Fitting a nanobody to a YCII-related domain

The site on this YCII-related domain-containing protein, from an unclassified Sphingomonas, mixes nonpolar methionines, leucines and prolines with charged side chains and exposed backbone. A binder has to cover the nonpolar surface while finding partners for any polar groups it takes out of water.

Target sequence: MRNYFCKYIPPRPDFMDTLTAEEAGLLMDQRAWQSDLFSRNVIVACGPVLDPTGSYGMAIYSIPESHDIAAITVLDPMVQAKIGHYEHFPLLELTACSGSHAAI

Starting nanobody (VHH): QVQLVESGGGLVQAGGSLRLSCAASGSISGILQQGWYRQAPGKQRELVATINAVGRIKYADSVKGRFTISRDNAKNTVYLQMNSLKPEDTAVYYCRHLSFSPREFAEYWGQGTQVTVSS

All structures and outcomes here are computed with a structural model, so they are plausible predictions that no experiment has checked. Residues are numbered sequentially along each chain, without an antibody numbering scheme.

The starting nanobody places polar groups around target Asp17 and lays its CDR3 loop across target Met16, Leu27, Met28, Arg31 and Pro48. Every edit is in the nanobody. Each mutant is made from and compared with the working design, the best so far, which changes only when a mutant outranks it.

1. Problem: Phe100 in CDR3 rests against target Arg31 and Pro48. What does F100N do? Solution: It is predicted to impair binding severely, and the mutant has no reliable bound position. A small polar amide probably cannot replace a broad ring against proline and the hydrocarbon stem of arginine.

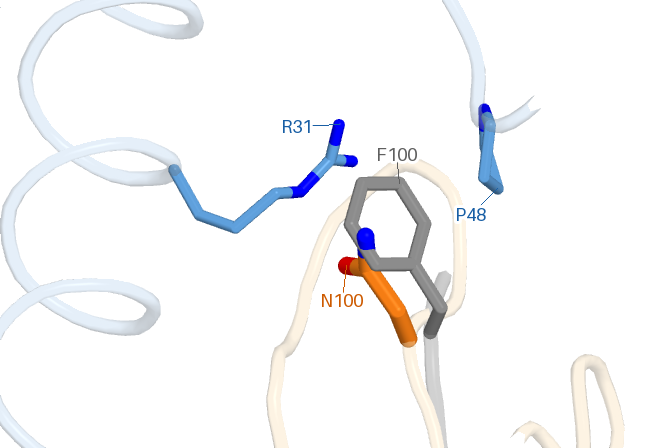
F100N, with the old side chain in gray, the new one in orange, and target Arg31 and Pro48 in blue. In every panel, a dashed line is a polar contact in that particular model; the text counts only contacts that most of the models share.

2. Problem: Ser101 in CDR3 makes a backbone hydrogen bond to target Arg31. How does S101D fare? Solution: It ranks far worse, with no dependable model of the complex. Aspartate may seem a natural partner for arginine, but the existing bond uses the main chain. The added charge may instead disturb the loop's shape.

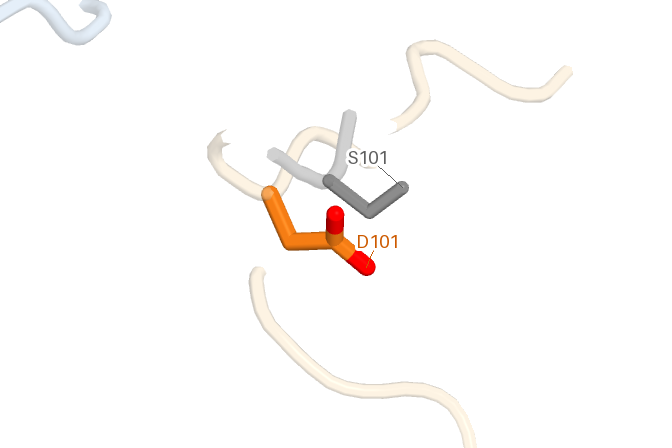
S101D, with no target residue near enough to be drawn.

3. Problem: Phe105 in CDR3 sits among target Met16, Leu27, Met28 and Arg31. What follows from F105L? Solution: The mutant underperforms badly in silico and cannot be placed with confidence. Leucine is also nonpolar, so this patch likely needs the reach or flat face of the ring.

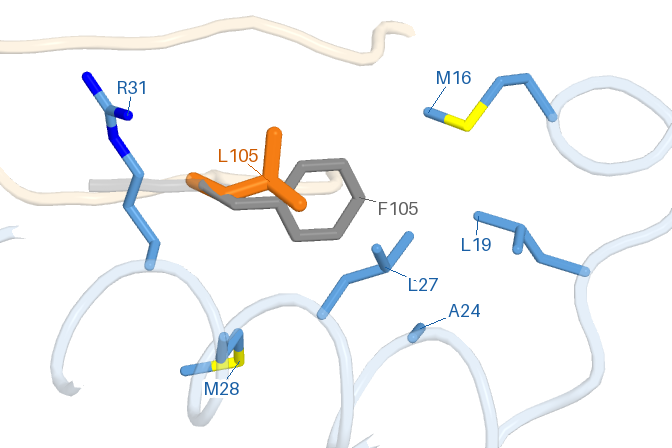
F105L laid onto the earlier design's pose, with target Met16, Leu19, Ala24, Leu27, Met28 and Arg31.

4. Problem: Arg103 in CDR3 only grazes target Arg31 and Ser35. What is the effect of R103T? Solution: The mutant ranks better and becomes the working design. Thr103 merely brushes Arg31, so new contacts do not explain the gain. Removing a positive charge near the target's arginine may ease repulsion.

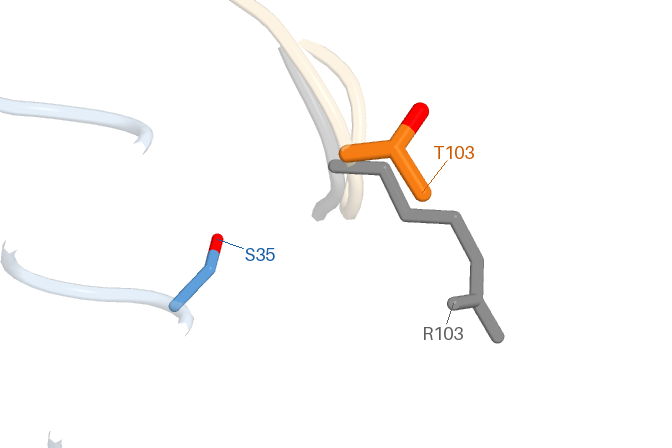
R103T beside target Ser35.

5. Problem: Leu98 in CDR3 lies against target Met16 and Leu19. How does its isomer do in L98I? Solution: It ranks far worse, and no trustworthy pose emerges. Isoleucine has the same volume but branches closer to the backbone, which suggests that exact shape matters here.

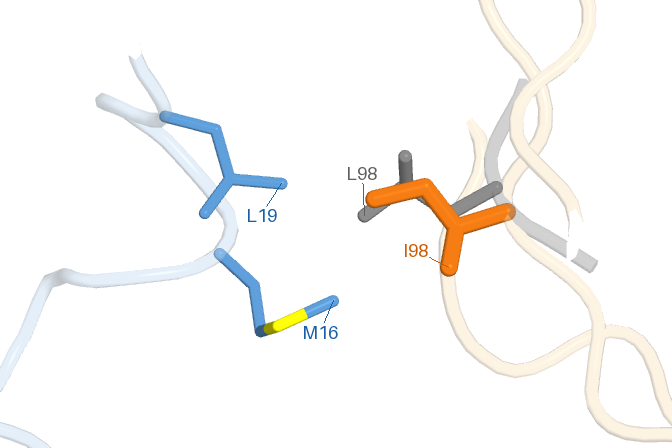
L98I with target Met16 and Leu19.

6. Problem: In CDR3, Arg96 hydrogen-bonds to the backbone of target Met16, Phe100 covers target Arg31, Gly47 and Pro48, and Glu107 skims target Leu19 and Ala24. What do R96D, F100S and E107N do together? Solution: They are predicted to impair binding greatly, leaving the pose uncertain. Losing the ring, as in mutant 1, and replacing a hydrogen-bond donor with an acid are both plausible causes, but neither is isolated.

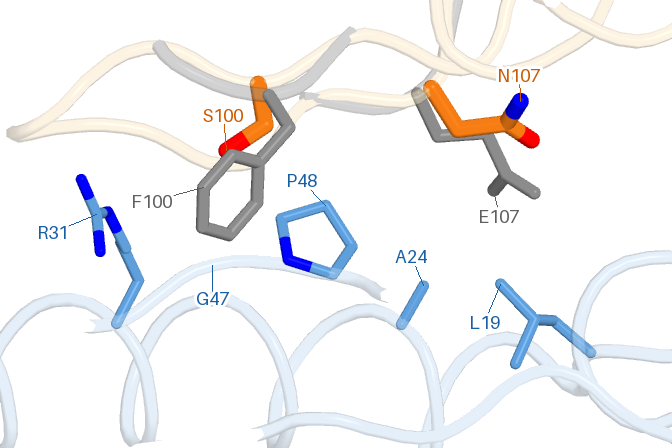
F100S and E107N laid onto the earlier design's pose, with target Leu19, Ala24, Arg31, Gly47 and Pro48.

7. Problem: Thr103 in CDR3 has only marginal contact with target Arg31. What happens with T103P? Solution: The mutant ranks far worse and finds no convincing placement. Proline restricts the backbone and removes its amide hydrogen. Directly after the nanobody's Pro102, it may force the loop into an unsuitable shape.

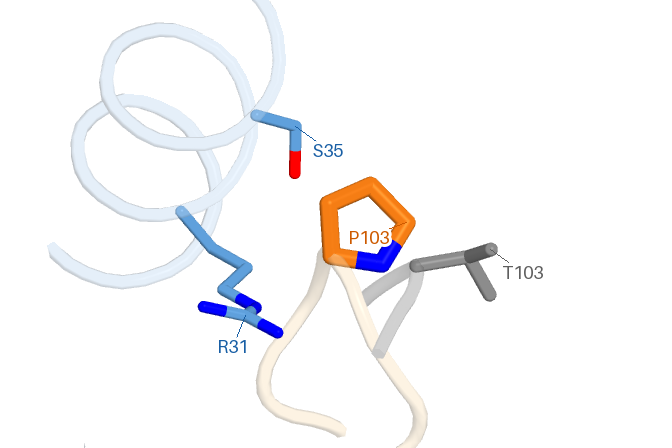
T103P laid onto the earlier design's pose, near target Arg31 and Ser35.

8. Problem: In CDR3, Arg96 bonds to the backbone of target Met16, Phe100 meets target Arg31, Gly47 and Pro48, and the Ser101 backbone bonds to Arg31. How does the combination R96L, F100Y and S101N rank? Solution: Far worse, with no reliable pose. Leucine cannot supply arginine's side-chain hydrogen bond, though the tyrosine hydroxyl or the asparagine could equally be responsible.

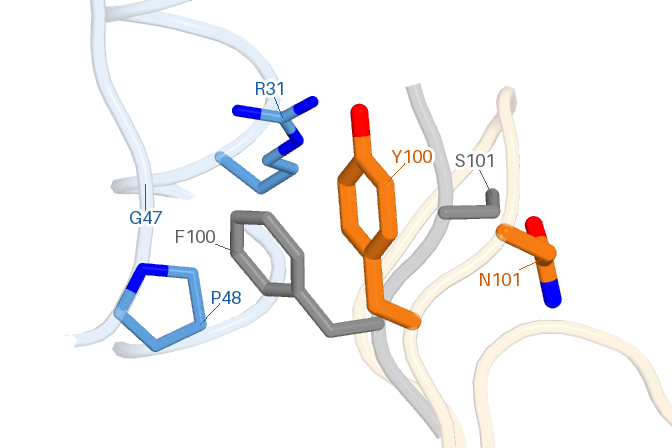
F100Y and S101N laid onto the earlier design's pose, with target Arg31, Gly47 and Pro48.

9. Problem: The CDR3 ring of Phe105 contacts target Met16, Leu27, Met28 and Arg31. What does F105I do? Solution: Predicted binding falls sharply, and the complex cannot be modelled with confidence. Leucine and isoleucine now give the same result, strengthening the inference that this patch prefers a large aromatic side chain.

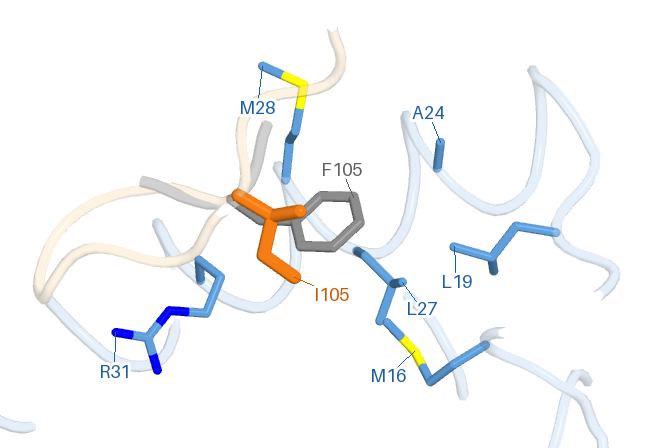
F105I among target Met16, Leu19, Ala24, Leu27, Met28 and Arg31.

10. Problem: In CDR2, Ala53 grazes target Leu50, while Arg56 bonds to that residue's backbone and leans on target Pro52. Glu107 in CDR3 skims target Leu19 and Ala24. What comes of A53L, R56S and E107L? Solution: The mutant underperforms by a wide margin in silico, without a settled pose. Leu53 may crowd the interface, or Ser56 may be too short to keep arginine's contacts, but the three edits cannot be separated.

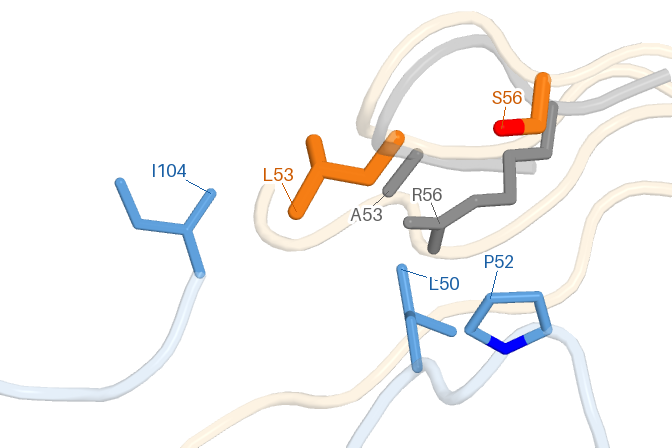
R56S and A53L with target Leu50, Pro52 and Ile104.

11. Problem: Glu107 in CDR3 lies just within reach of target Leu19 and Ala24. How does E107M fare? Solution: It is predicted to improve binding greatly and joins R103T in the working design. Met107 packs against Ala24. Elsewhere, nanobody Thr50 gains a hydrogen bond to target Asp17, and Phe105 reaches target Leu19. A flexible nonpolar chain probably suits this surface better than a carboxylate, which is costly to strip of water.

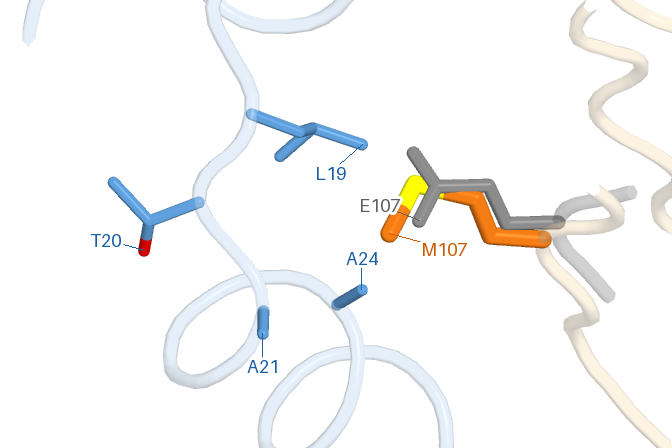
E107M with target Leu19, Thr20, Ala21 and Ala24.

12. Problem: Thr50 in CDR2 now hydrogen-bonds to target Asp17. What is the effect of T50H? Solution: The mutant ranks far worse. His50 still bonds to Asp17, while nanobody Phe105 loses contact with target Leu19. The bulkier ring may shift the fit in this particular design, but the contacts do not account for so large a drop.

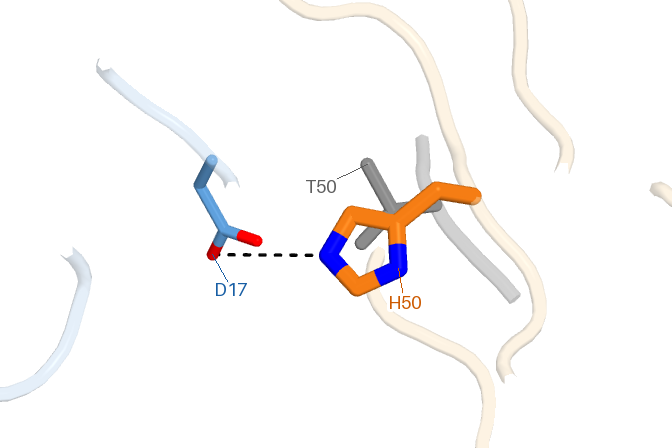
T50H beside target Asp17.

13. Problem: Leu32 in CDR1 packs against target Met16 and Pro48. What does L32V do? Solution: It is predicted to impair binding. Val32 scarcely reaches Pro48, and nanobody Pro102 loses its backbone bond to target Ser35, although framework Tyr37 gains packing against target Asp17. Valine is probably too short to span the two nonpolar residues.

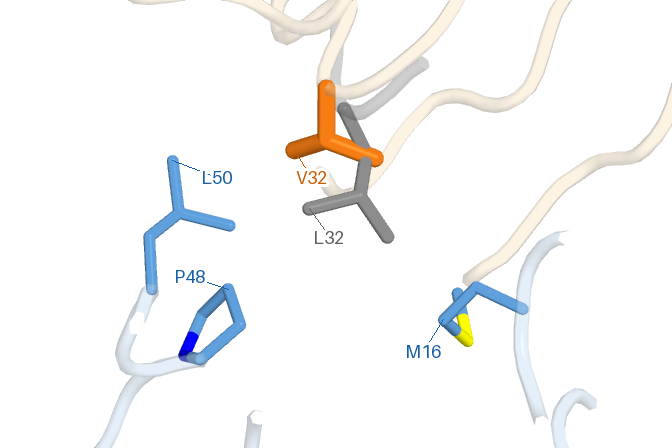
L32V with target Met16, Pro48 and Leu50.

14. Problem: Gln33 in CDR1 bonds to target Asp17. In CDR3, Arg96 bonds to the backbone of target Met16, and Leu98 rests on target Met16 and Leu19. What follows from Q33Y, R96P and L98I? Solution: The mutant ranks far worse and lacks a credible pose. L98I was already very damaging alone and could suffice here, so the cost of replacing the two hydrogen-bonding residues is unknown.

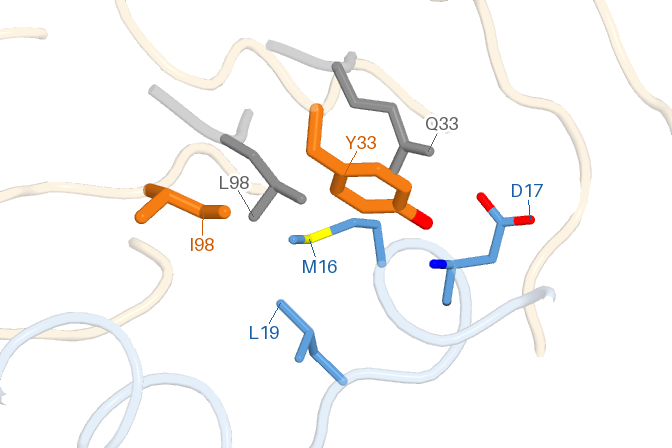
Q33Y and L98I laid onto the earlier design's pose, with target Met16, Asp17 and Leu19.

15. Problem: Arg56 in CDR2 leans on target Pro52. In CDR3, the Ser101 backbone bonds to target Arg31, and Thr103 grazes target Arg31 and Ser35. How do R56T, S101T and T103R fare? Solution: The mutant ranks about the same and is not kept. Thr56 has no lasting contact, Thr101 keeps the backbone bond, and Arg103 stays peripheral. Because this reverses the helpful edit of mutant 4, opposing effects may be cancelling.

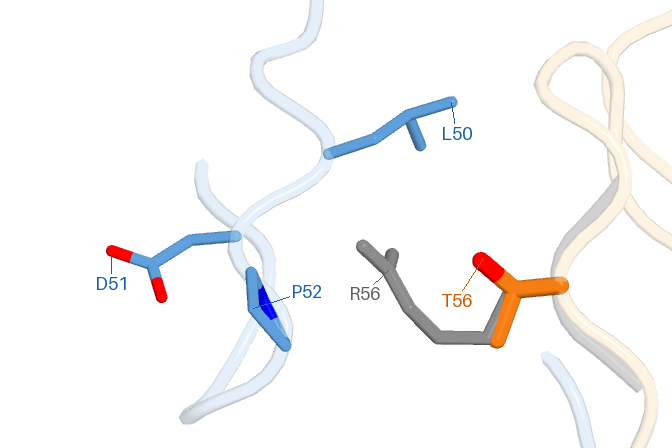
R56T with target Leu50, Asp51 and Pro52.

16. Problem: Thr50 in CDR2 bonds to target Asp17. In CDR3, Phe100 rests on target Arg31 and Pro48, and the Ser101 backbone bonds to Arg31. What do T50N, F100W and S101T do? Solution: The mutant outperforms the working design in silico, and all three edits are carried forward. Asn50 and Thr101 preserve the hydrogen bonds, while Trp100 covers target Arg31, Cys46, Gly47 and Pro48. Nanobody Phe105 trades target Leu19 for Arg31. The broader indole ring is a plausible contributor, but the gain can only be assigned to the set.

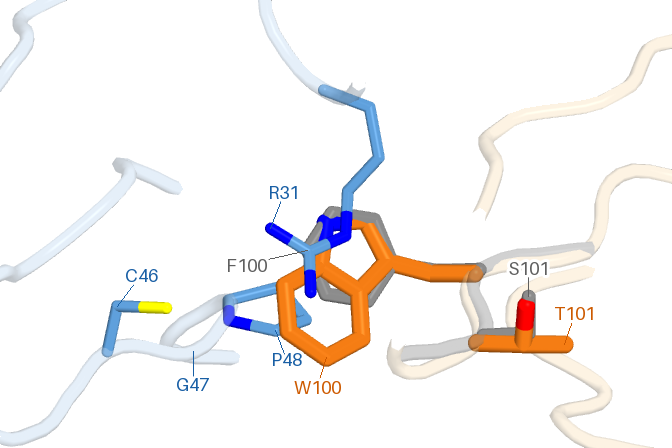
F100W and S101T with target Arg31, Cys46, Gly47 and Pro48.

17. Problem: In CDR2, Asn50 bonds to target Asp17 and Arg56 lies on target Pro52, while Ala106 in CDR3 has no consistent contact. What comes of N50H, R56I and A106G? Solution: Predicted binding is essentially unchanged, and the working design stays. His50 bonds to Asp17, Ile56 brushes target Leu50, Gly106 still has no steady partner, and nanobody Val54 loses its packing against Leu50. Histidine is tolerated here, unlike in mutant 12, so its effect seems to depend on the surrounding sequence.

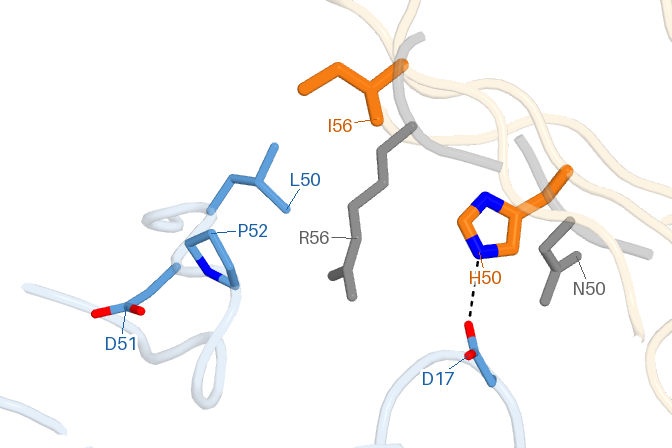
N50H and R56I with target Asp17, Leu50, Asp51 and Pro52.

18. Problem: Arg56 in CDR2 rests against target Pro52. What does R56I do alone? Solution: It ranks about level with the working design and is not adopted. Ile56 also packs against Pro52, suggesting that this contact uses hydrocarbon surface and does not need a charge.

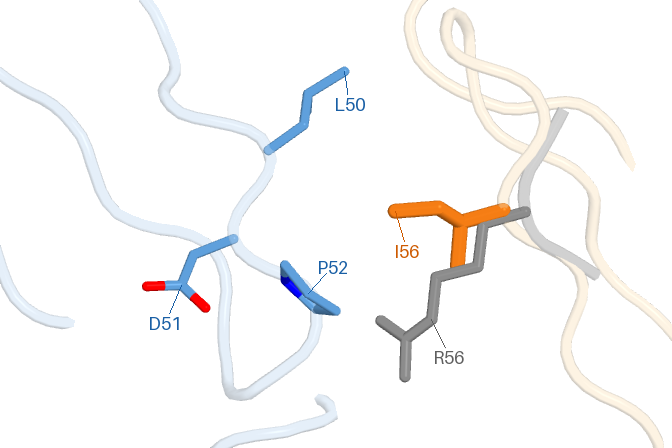
R56I with target Leu50, Asp51 and Pro52.

The best design overall is mutant 16, which carries T50N, F100W, S101T, R103T and E107M. It ranks far better than the starting nanobody, and its interface is predicted with confidence.

Final sequence: QVQLVESGGGLVQAGGSLRLSCAASGSISGILQQGWYRQAPGKQRELVANINAVGRIKYADSVKGRFTISRDNAKNTVYLQMNSLKPEDTAVYYCRHLSWTPTEFAMYWGQGTQVTVSS

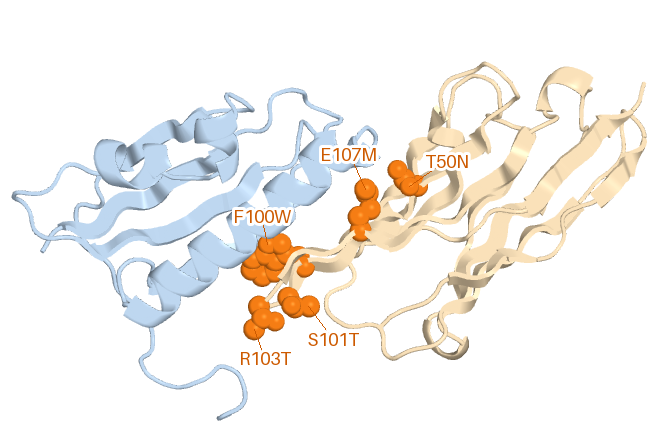
The final complex, with the target in pale blue, the nanobody in pale orange, and side chains that differ from the start as orange spheres.

For this target, the predictions favor a binder whose CDR3 supplies well-shaped nonpolar side chains. They favor phenylalanine or tryptophan at 100 over target Arg31 and Pro48, and phenylalanine at 105 against target Leu27 and Met28. Leucine suits position 98, beside target Met16 and Leu19, and methionine is much preferred to glutamate at 107, beside target Ala24. In CDR1, Leu32 adds a bridge between target Met16 and Pro48.

The favored design also surrounds target Asp17 with hydrogen bonds from Gln33, Tyr37 and Asn50 and a salt bridge from Lys58, while Arg96 bonds to the backbone of target Met16. Most of these polar residues are never edited alone, so their individual worth is uncertain. The nanobody backbone at 101 and 102 holds target Arg31 and Ser35, with serine or threonine suited to 101. Position 56 is comparatively permissive.

The predictions argue against replacing the rings at 100 and 105 with smaller side chains, shortening Leu32, or moving the branch point of Leu98. They also disfavor aspartate at 101 and proline at 103, and they make histidine at 50 a risk that depends on the rest of the design.